# Side-chain replacements in a minibinder against Orf4

A leucine in a surface loop of Orf4, a protein from Caudoviricetes, offers a binder both a hydrophobic side chain and a backbone available for hydrogen bonding. The rest of the site includes a helix and strands bearing basic and aliphatic residues.

Target sequence: MSPLKFKAMGKRGDAYEVRRDGVLLGQVLRVEMTKSVIGTNRARLSLVVRWNYRVEGIRITRGPYLTRQKAAEVLASQYDAHQRAKAVAP

Starting minibinder, 90 residues: SNYSDEEIVRRSVRSVEKALKSFSLDQVVDDAIDIMGEMPDEDVMVEFAVALYKKSSLRRVALLLVEKIERENLATDSFINRMKRRIAEQ

Co-folded model of the target and the binder:
């Protein structure tokens, strides 16, 4: 797969544009998520860090993944699937 | 705060080791994955997995961590294979 390029969206380090060969594919988003500890009472929650993606032109975010690179690679795959669907549809 | 990559790994390994004294293996594996997700980059994450493996008391945690990341598709094949390769070199 061609290298994916990341460009920070602002200064917080929690959102990046993802490009391949100059084409904007979408974004990857660092998120803090609530984790429930199974087998304990529900009052014990902790925060974990994961990465979601959003295909350019689509509002829905998806994930989560452990690494930014994984979210970006899934994003690229989904972008390609959407482009293939557009090429078949009139 | 501003810890070096080596200090991040050492503190994280110590945290996992301490957790194993009080929690089930499955819970410790989940916690180790969550600790990995907070690390600054994939190089540090790989060093963490290797450091867990090198400690005899945590070797099973390291192997189960890699297995779970792969099974749940949380990271790229490249990242997973890098961890596996680095562990096999030990």
């Amino acid at each position: 797969m061609s290298p994916l390029k990341f460009k920070a969206m602002g200064k917080r380090g929690d959102a990046y544009e993802v490009r391949r060969d100059g084409v904007l594919l979408g974004q990857v988003l660092r998120v803090e998520m609530t984790k429930s500890v199974i087998g304990t009472n529900r009052a014990r929650l902790s925060l974990v860090v994961r990465w979601n993606y959003r295909v350019e032109g689509i509002r829905i975010t998806r994930g989560p993944y452990l690494t930014r690179q994984k979210a970006a690679e899934v994003l690229a795959s989904q972008y390609d699937a959407h482009q293939r669907a557009k090429a078949v549809a009139p | 705060s501003n810890y070096s990559d080596e200090e991040i790994v050492r503190r994280s390994v110590r945290s996992v080791e301490k957790a194993l004294k009080s929690f089930s293996l499955d819970q410790v594996v989940d916690d180790a994955i969550d600790i990995m997700g907070e690390m600054p980059d994939e190089d540090v994450m790989v060093e963490f997995a290797v450091a867990l493996y090198k400690k005899s008391s945590l070797r099973r945690v390291a192997l189960l961590l890699v297995e779970k990341i792969e099974r749940e598709n949380l990271a790229t094949d490249s990242f997973i294979n890098r961890m596996k390769r680095r562990i096999a070199e030990q």

That leucine, target L66, initially packs against binder I69 and forms a backbone hydrogen bond with binder L74. Binder helix 2 meets the target strands through D31, D34 and E38, while binder N73 and T76 meet the target helix.

All structures and outcomes here are computed, so each verdict reflects a prediction and not a measurement. Each variant is made from, and compared with, the working design, meaning the best design up to that point.

## 1. G37I and E42R

Binder G37, in helix 2, lightly touches target V49 and L66, and binder E42, in helix 3, grazes target T67 and Q69. With G37I and E42R together, predicted affinity decreases sharply. The model finds no reliable binding arrangement. Added bulk at 37 or charge reversal at 42 could be responsible, and this pair does not separate them.

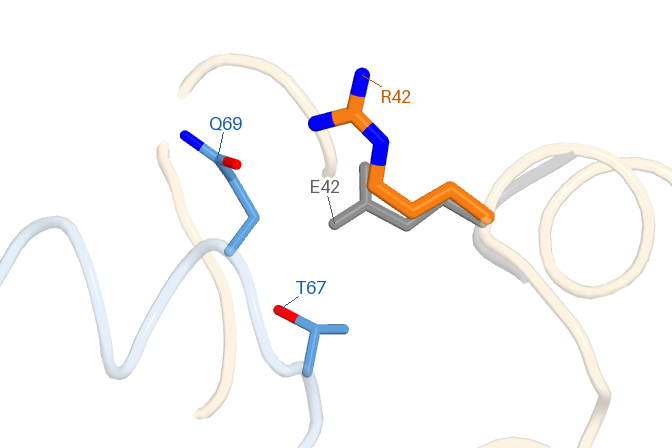
E42R near target T67 and Q69, with the designs superimposed, the old side chain gray, the new one orange and target residues blue. Each close-up shows one of several predicted models, with close polar atoms joined by dashes; the text follows the consensus of the predictions, so the two can differ.

## 2. G37Y and N73Y

G37Y places an aromatic ring beside target V49 and L66, while N73Y replaces a loop asparagine that hydrogen bonds to target K70. The calculation strongly disfavors the combination and cannot place the binder with confidence. Crowding at 37 and loss of the polar contact at 73 are both plausible causes.

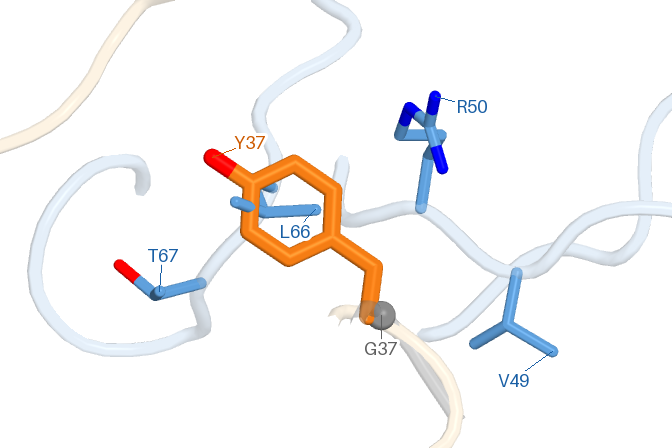
G37Y with target V49, R50, L66 and T67, the designs superimposed.

## 3. D30Y and T76A

D30Y replaces a helix 2 aspartate in marginal contact with target K35, and T76A shortens a loop threonine resting against target Q69, K70 and E73. By the model, this variant is much less likely to bind. No dependable complex emerges, perhaps because it loses a negative charge near the lysine, packing against the target helix, or both.

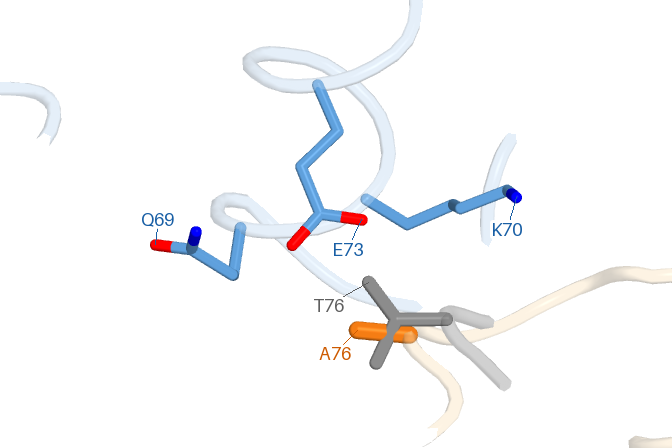
T76A beside target Q69, K70 and E73.

## 4. S22E and F23L

S22E, at the end of helix 1, and F23L, in the following loop, replace residues that have no consistent contact with the target. Predicted affinity increases, and both replacements enter the working design. Neither new side chain engages the target steadily in this variant, so the contacts do not explain the gain, and neither replacement can be credited alone.

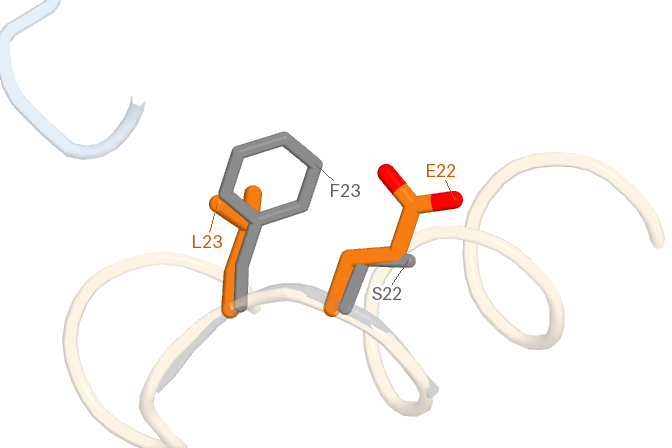
S22E and F23L, with no target residue near enough to draw.

## 5. E42K

E42K reverses the charge of the binder glutamate that brushes target T67 and Q69. This single replacement is expected to reduce affinity greatly, and it leaves the binder's placement uncertain. The site carries several basic residues, including target K70, so an added positive charge may be electrostatically unfavorable.

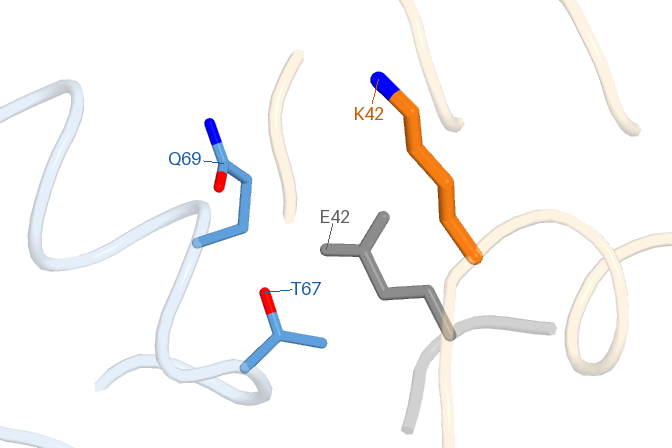
E42K beside target T67 and Q69.

## 6. A75K

Binder A75 lies in the loop between L74 and T76, just touching target T67 and K70. A75K is strongly disfavored by the calculation. The binder adopts a different pose, in which K75 makes a hydrogen bond to target R30 involving the backbone. A long side chain probably fits poorly in the original arrangement, and a new contact in a different pose need not signal improvement.

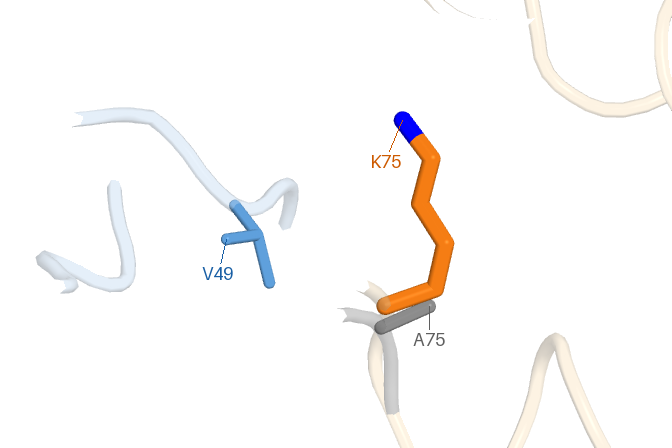
A75K with target V49, the designs superimposed.

## 7. D34T

Binder D34, in helix 2, forms salt bridges with target K35 and R50 and lies against V48. Predicted affinity decreases steeply with D34T, and no well-defined complex is obtained. Threonine is neutral and branched near the backbone, so it cannot pair with the basic residues as a carboxylate does, which is the likely reason.

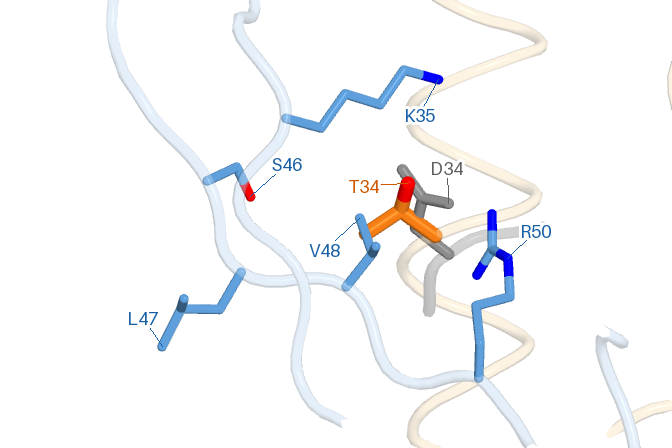
D34T among target K35, S46, L47, V48 and R50.

## 8. D31E

D31E lengthens an acidic side chain in helix 2 by one methylene. The aspartate, salt-bridged to target K35 in the starting design, only grazes it in the working design. The replacement is expected to enhance affinity and is carried forward. E31 lightly contacts target V37 and S46, and binder L23 now packs against V37. The benefit may therefore come partly from a better fit of the neighboring loop.

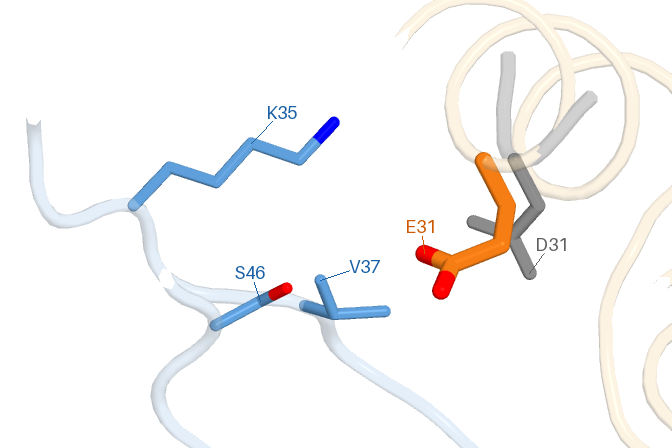
D31E with target K35, V37 and S46.

## 9. D5P

D5P introduces proline near the start of helix 1, where the aspartate has no lasting target contact. Predicted affinity is essentially unchanged, and the working design keeps D5. Proline also makes no steady contact. It is often tolerated in the first turn of a helix, which may explain the neutral result.

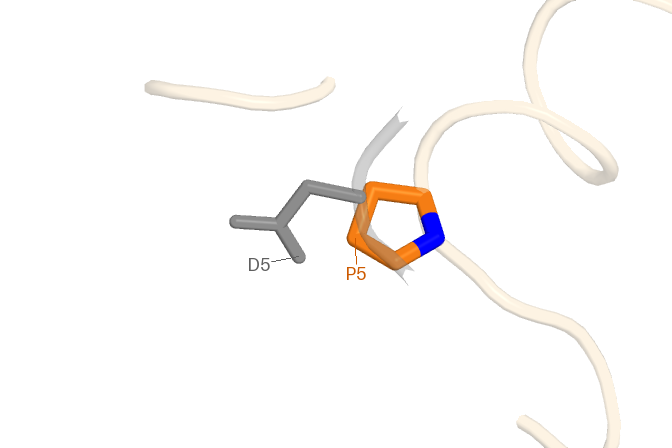
D5P, with no target residue within drawing distance.

## 10. E42D

E42D keeps the negative charge but shortens the side chain that skims target T67 and Q69. The model rates this variant less likely to bind. D42 retains only a light contact with T67, and binder T76 loses its packing against target E73. Charge alone thus seems insufficient at 42, where the reach of glutamate may also matter.

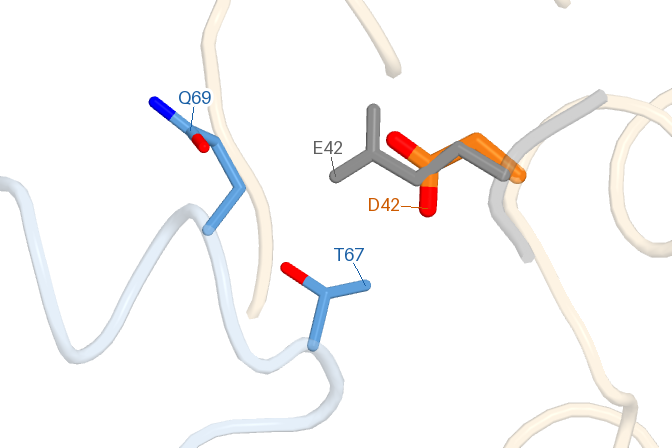
E42D next to target T67 and Q69.

## 11. E22L and E42F

In the working design, binder E22 now forms a salt bridge with target R44, while E42 remains at the edge of target T67 and Q69. E22L and E42F together are expected to reduce affinity severely. The model does not settle on a bound arrangement. Removing two acids facing a basic site is a plausible cause, although their shares cannot be separated.

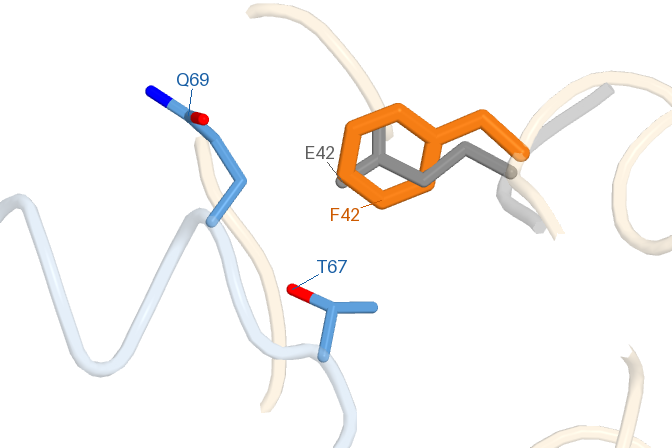
E42F with target T67 and Q69, the designs superimposed.

## 12. G37M

G37M puts a flexible hydrophobic side chain where glycine just meets target V49 and L66. Predicted affinity decreases greatly, and the binder has no reliable placement. Methionine would suit these nonpolar neighbors chemically, so the likelier problem is space: glycine may let helix 2 approach the target more closely than a large residue allows.

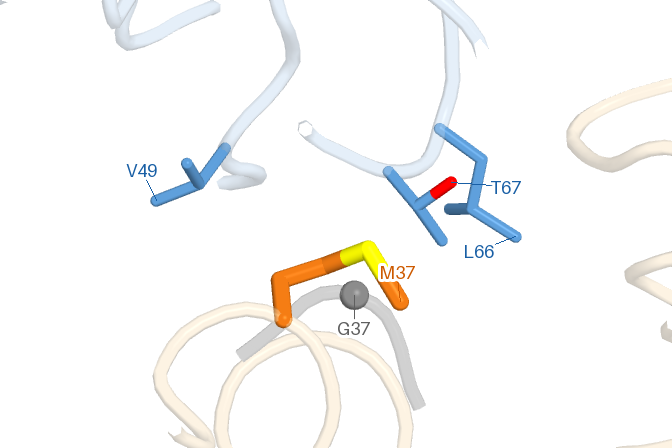
G37M facing target V49, L66 and T67.

## 13. F79L

F79L exchanges a helix 5 phenylalanine without steady target contact for a smaller hydrophobic residue. The calculation shows no clear preference, and F79 stays. L79 brushes target T67, while binder D34 loses its packing against target V48. These changes may be minor or may offset each other.

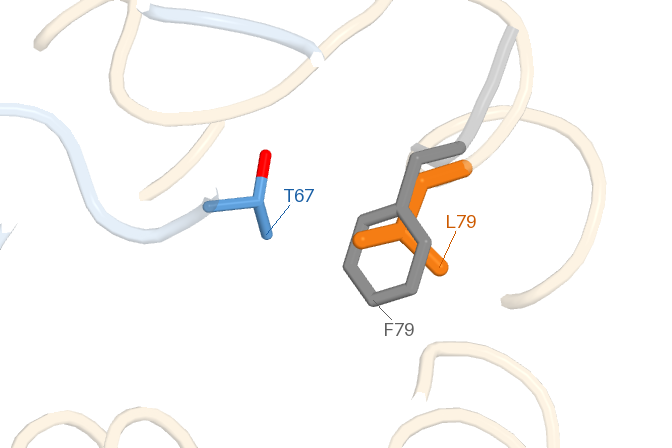
F79L near target T67.

## 14. E38L

Binder E38, in helix 2, rests against target V49. E38L is favored by the calculation and joins the working design. Leucine keeps the V49 contact and also packs against target L47. This patch of strand is aliphatic despite the basic residues nearby, so leucine probably covers it without the cost of partly burying a charge.

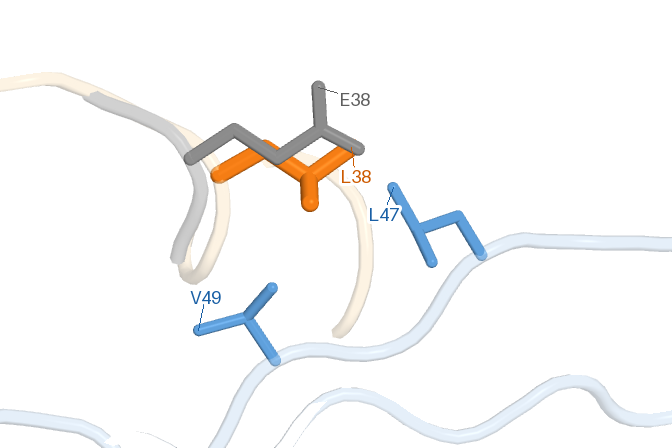
E38L beside target L47 and V49.

## 15. E42I and T76V

E42I replaces the glutamate bordering target T67 and Q69, and T76V exchanges hydroxyl for methyl in the residue lying against target Q69, K70 and E73. Predicted affinity decreases. I42 packs against T67 and V76 keeps the threonine's partners, so lost contacts do not account for the result. Reduced polarity at either position might.

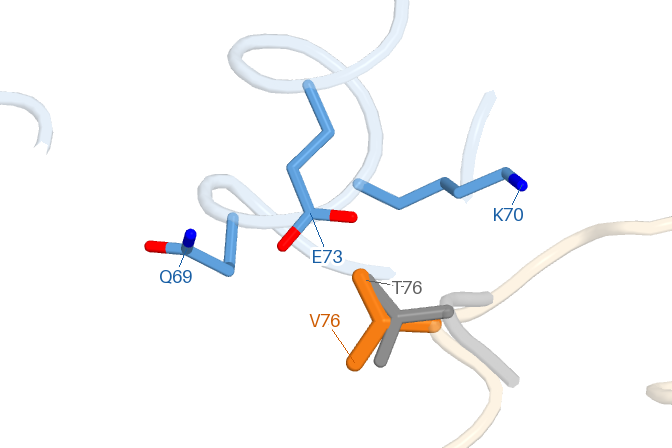
T76V with target Q69, K70 and E73.

## 16. G37Q and L74S

G37Q adds a polar side chain beside target V49 and L66, and L74S alters the loop residue whose backbone hydrogen bonds to that of L66. The variant is far less likely to bind, by the model, which yields no convincing complex. Glutamine may crowd the interface. Serine can make the same backbone bond in principle, but might support the loop less well.

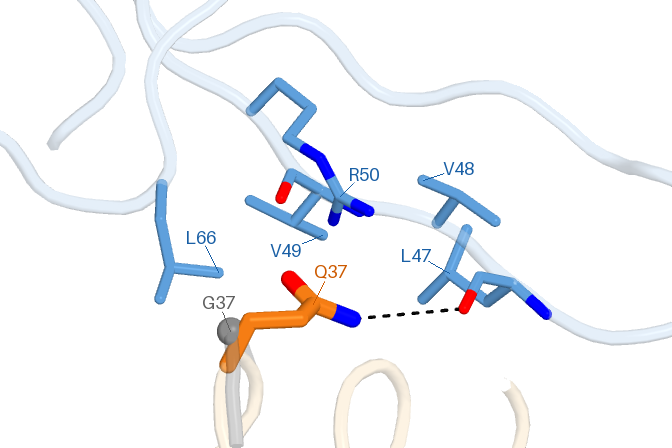
G37Q among target L47, V48, V49, R50 and L66.

## 17. A75Y

A75Y places a large aromatic group at the loop position that lightly contacts target T67 and K70. The calculation heavily disfavors it, and the bound geometry becomes uncertain. Because lysine and tyrosine both fare badly here despite their different chemistry, limited room is the simplest inference.

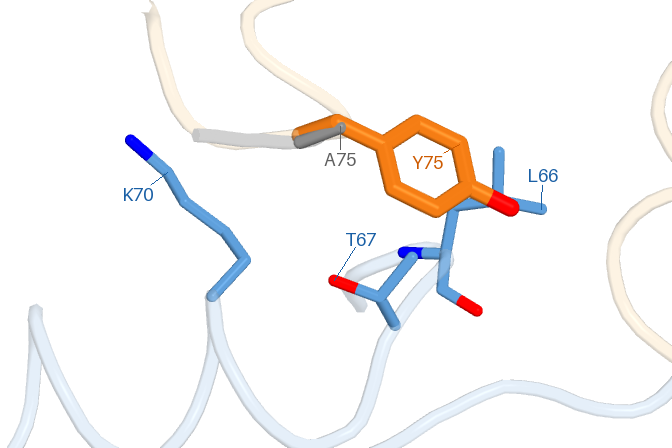
A75Y with target L66, T67 and K70, the designs superimposed.

## 18. E42R

E42R, this time alone, replaces the glutamate in glancing contact with target T67 and Q69. It is expected to reduce affinity and is not retained. R42 packs against Q69, but binder I33 loses its packing against target L66. As with lysine, positive charge may be unsuitable here, and the longer side chain may also shift the binder.

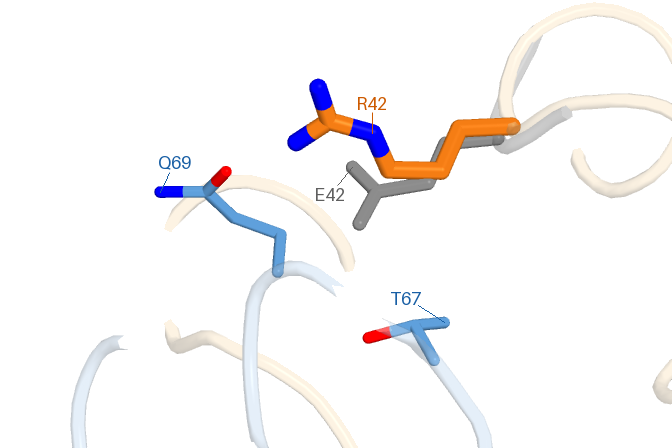
E42R alongside target T67 and Q69.

## Final design

The best design overall is variant 14, which carries S22E, F23L, D31E and E38L. By the model, it is far more likely to bind than the starting design, and its interface is predicted with confidence.

Final sequence: SNYSDEEIVRRSVRSVEKALKELSLDQVVDEAIDIMGLMPDEDVMVEFAVALYKKSSLRRVALLLVEKIERENLATDSFINRMKRRIAEQ

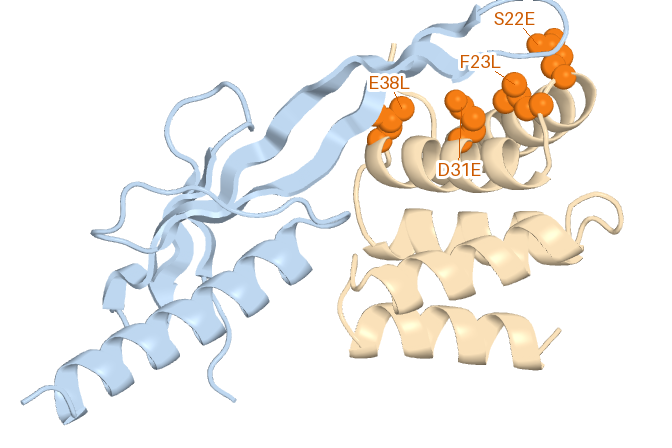
The final complex, with the target pale blue, the binder pale orange and side chains that differ from the start as orange spheres.

## What Orf4 wants from a binder

Along the target strands, the predictions favor matching chemistry residue by residue. Binder D34 supplies an acid for target K35 and R50, while L38 supplies a hydrophobic side chain for target L47 and V49. Glutamate is preferred to aspartate at binder position 31 and hydrogen bonds to target S46 in the final complex. Binder L23 covers target V37, and E22 forms a backbone hydrogen bond with target T40, although these two replacements are favored only as a pair, neither having been introduced alone.

Target L66 is met by the hydrophobic binder residues I33, M36 and I69 and by the backbone of L74. Beside them, binder M45 lies against target T67, N73 hydrogen bonds to target K70, and T76 rests on the target helix. These roles rest mainly on the modelled structure, since no single replacement tests them.

The predictions also favor keeping glycine at binder position 37, alanine at 75 and glutamate at 42, even though all three touch the target only lightly. They disfavor bulk at 37 or 75, a shorter acid or a positive charge at 42, and loss of the carboxylate at 34.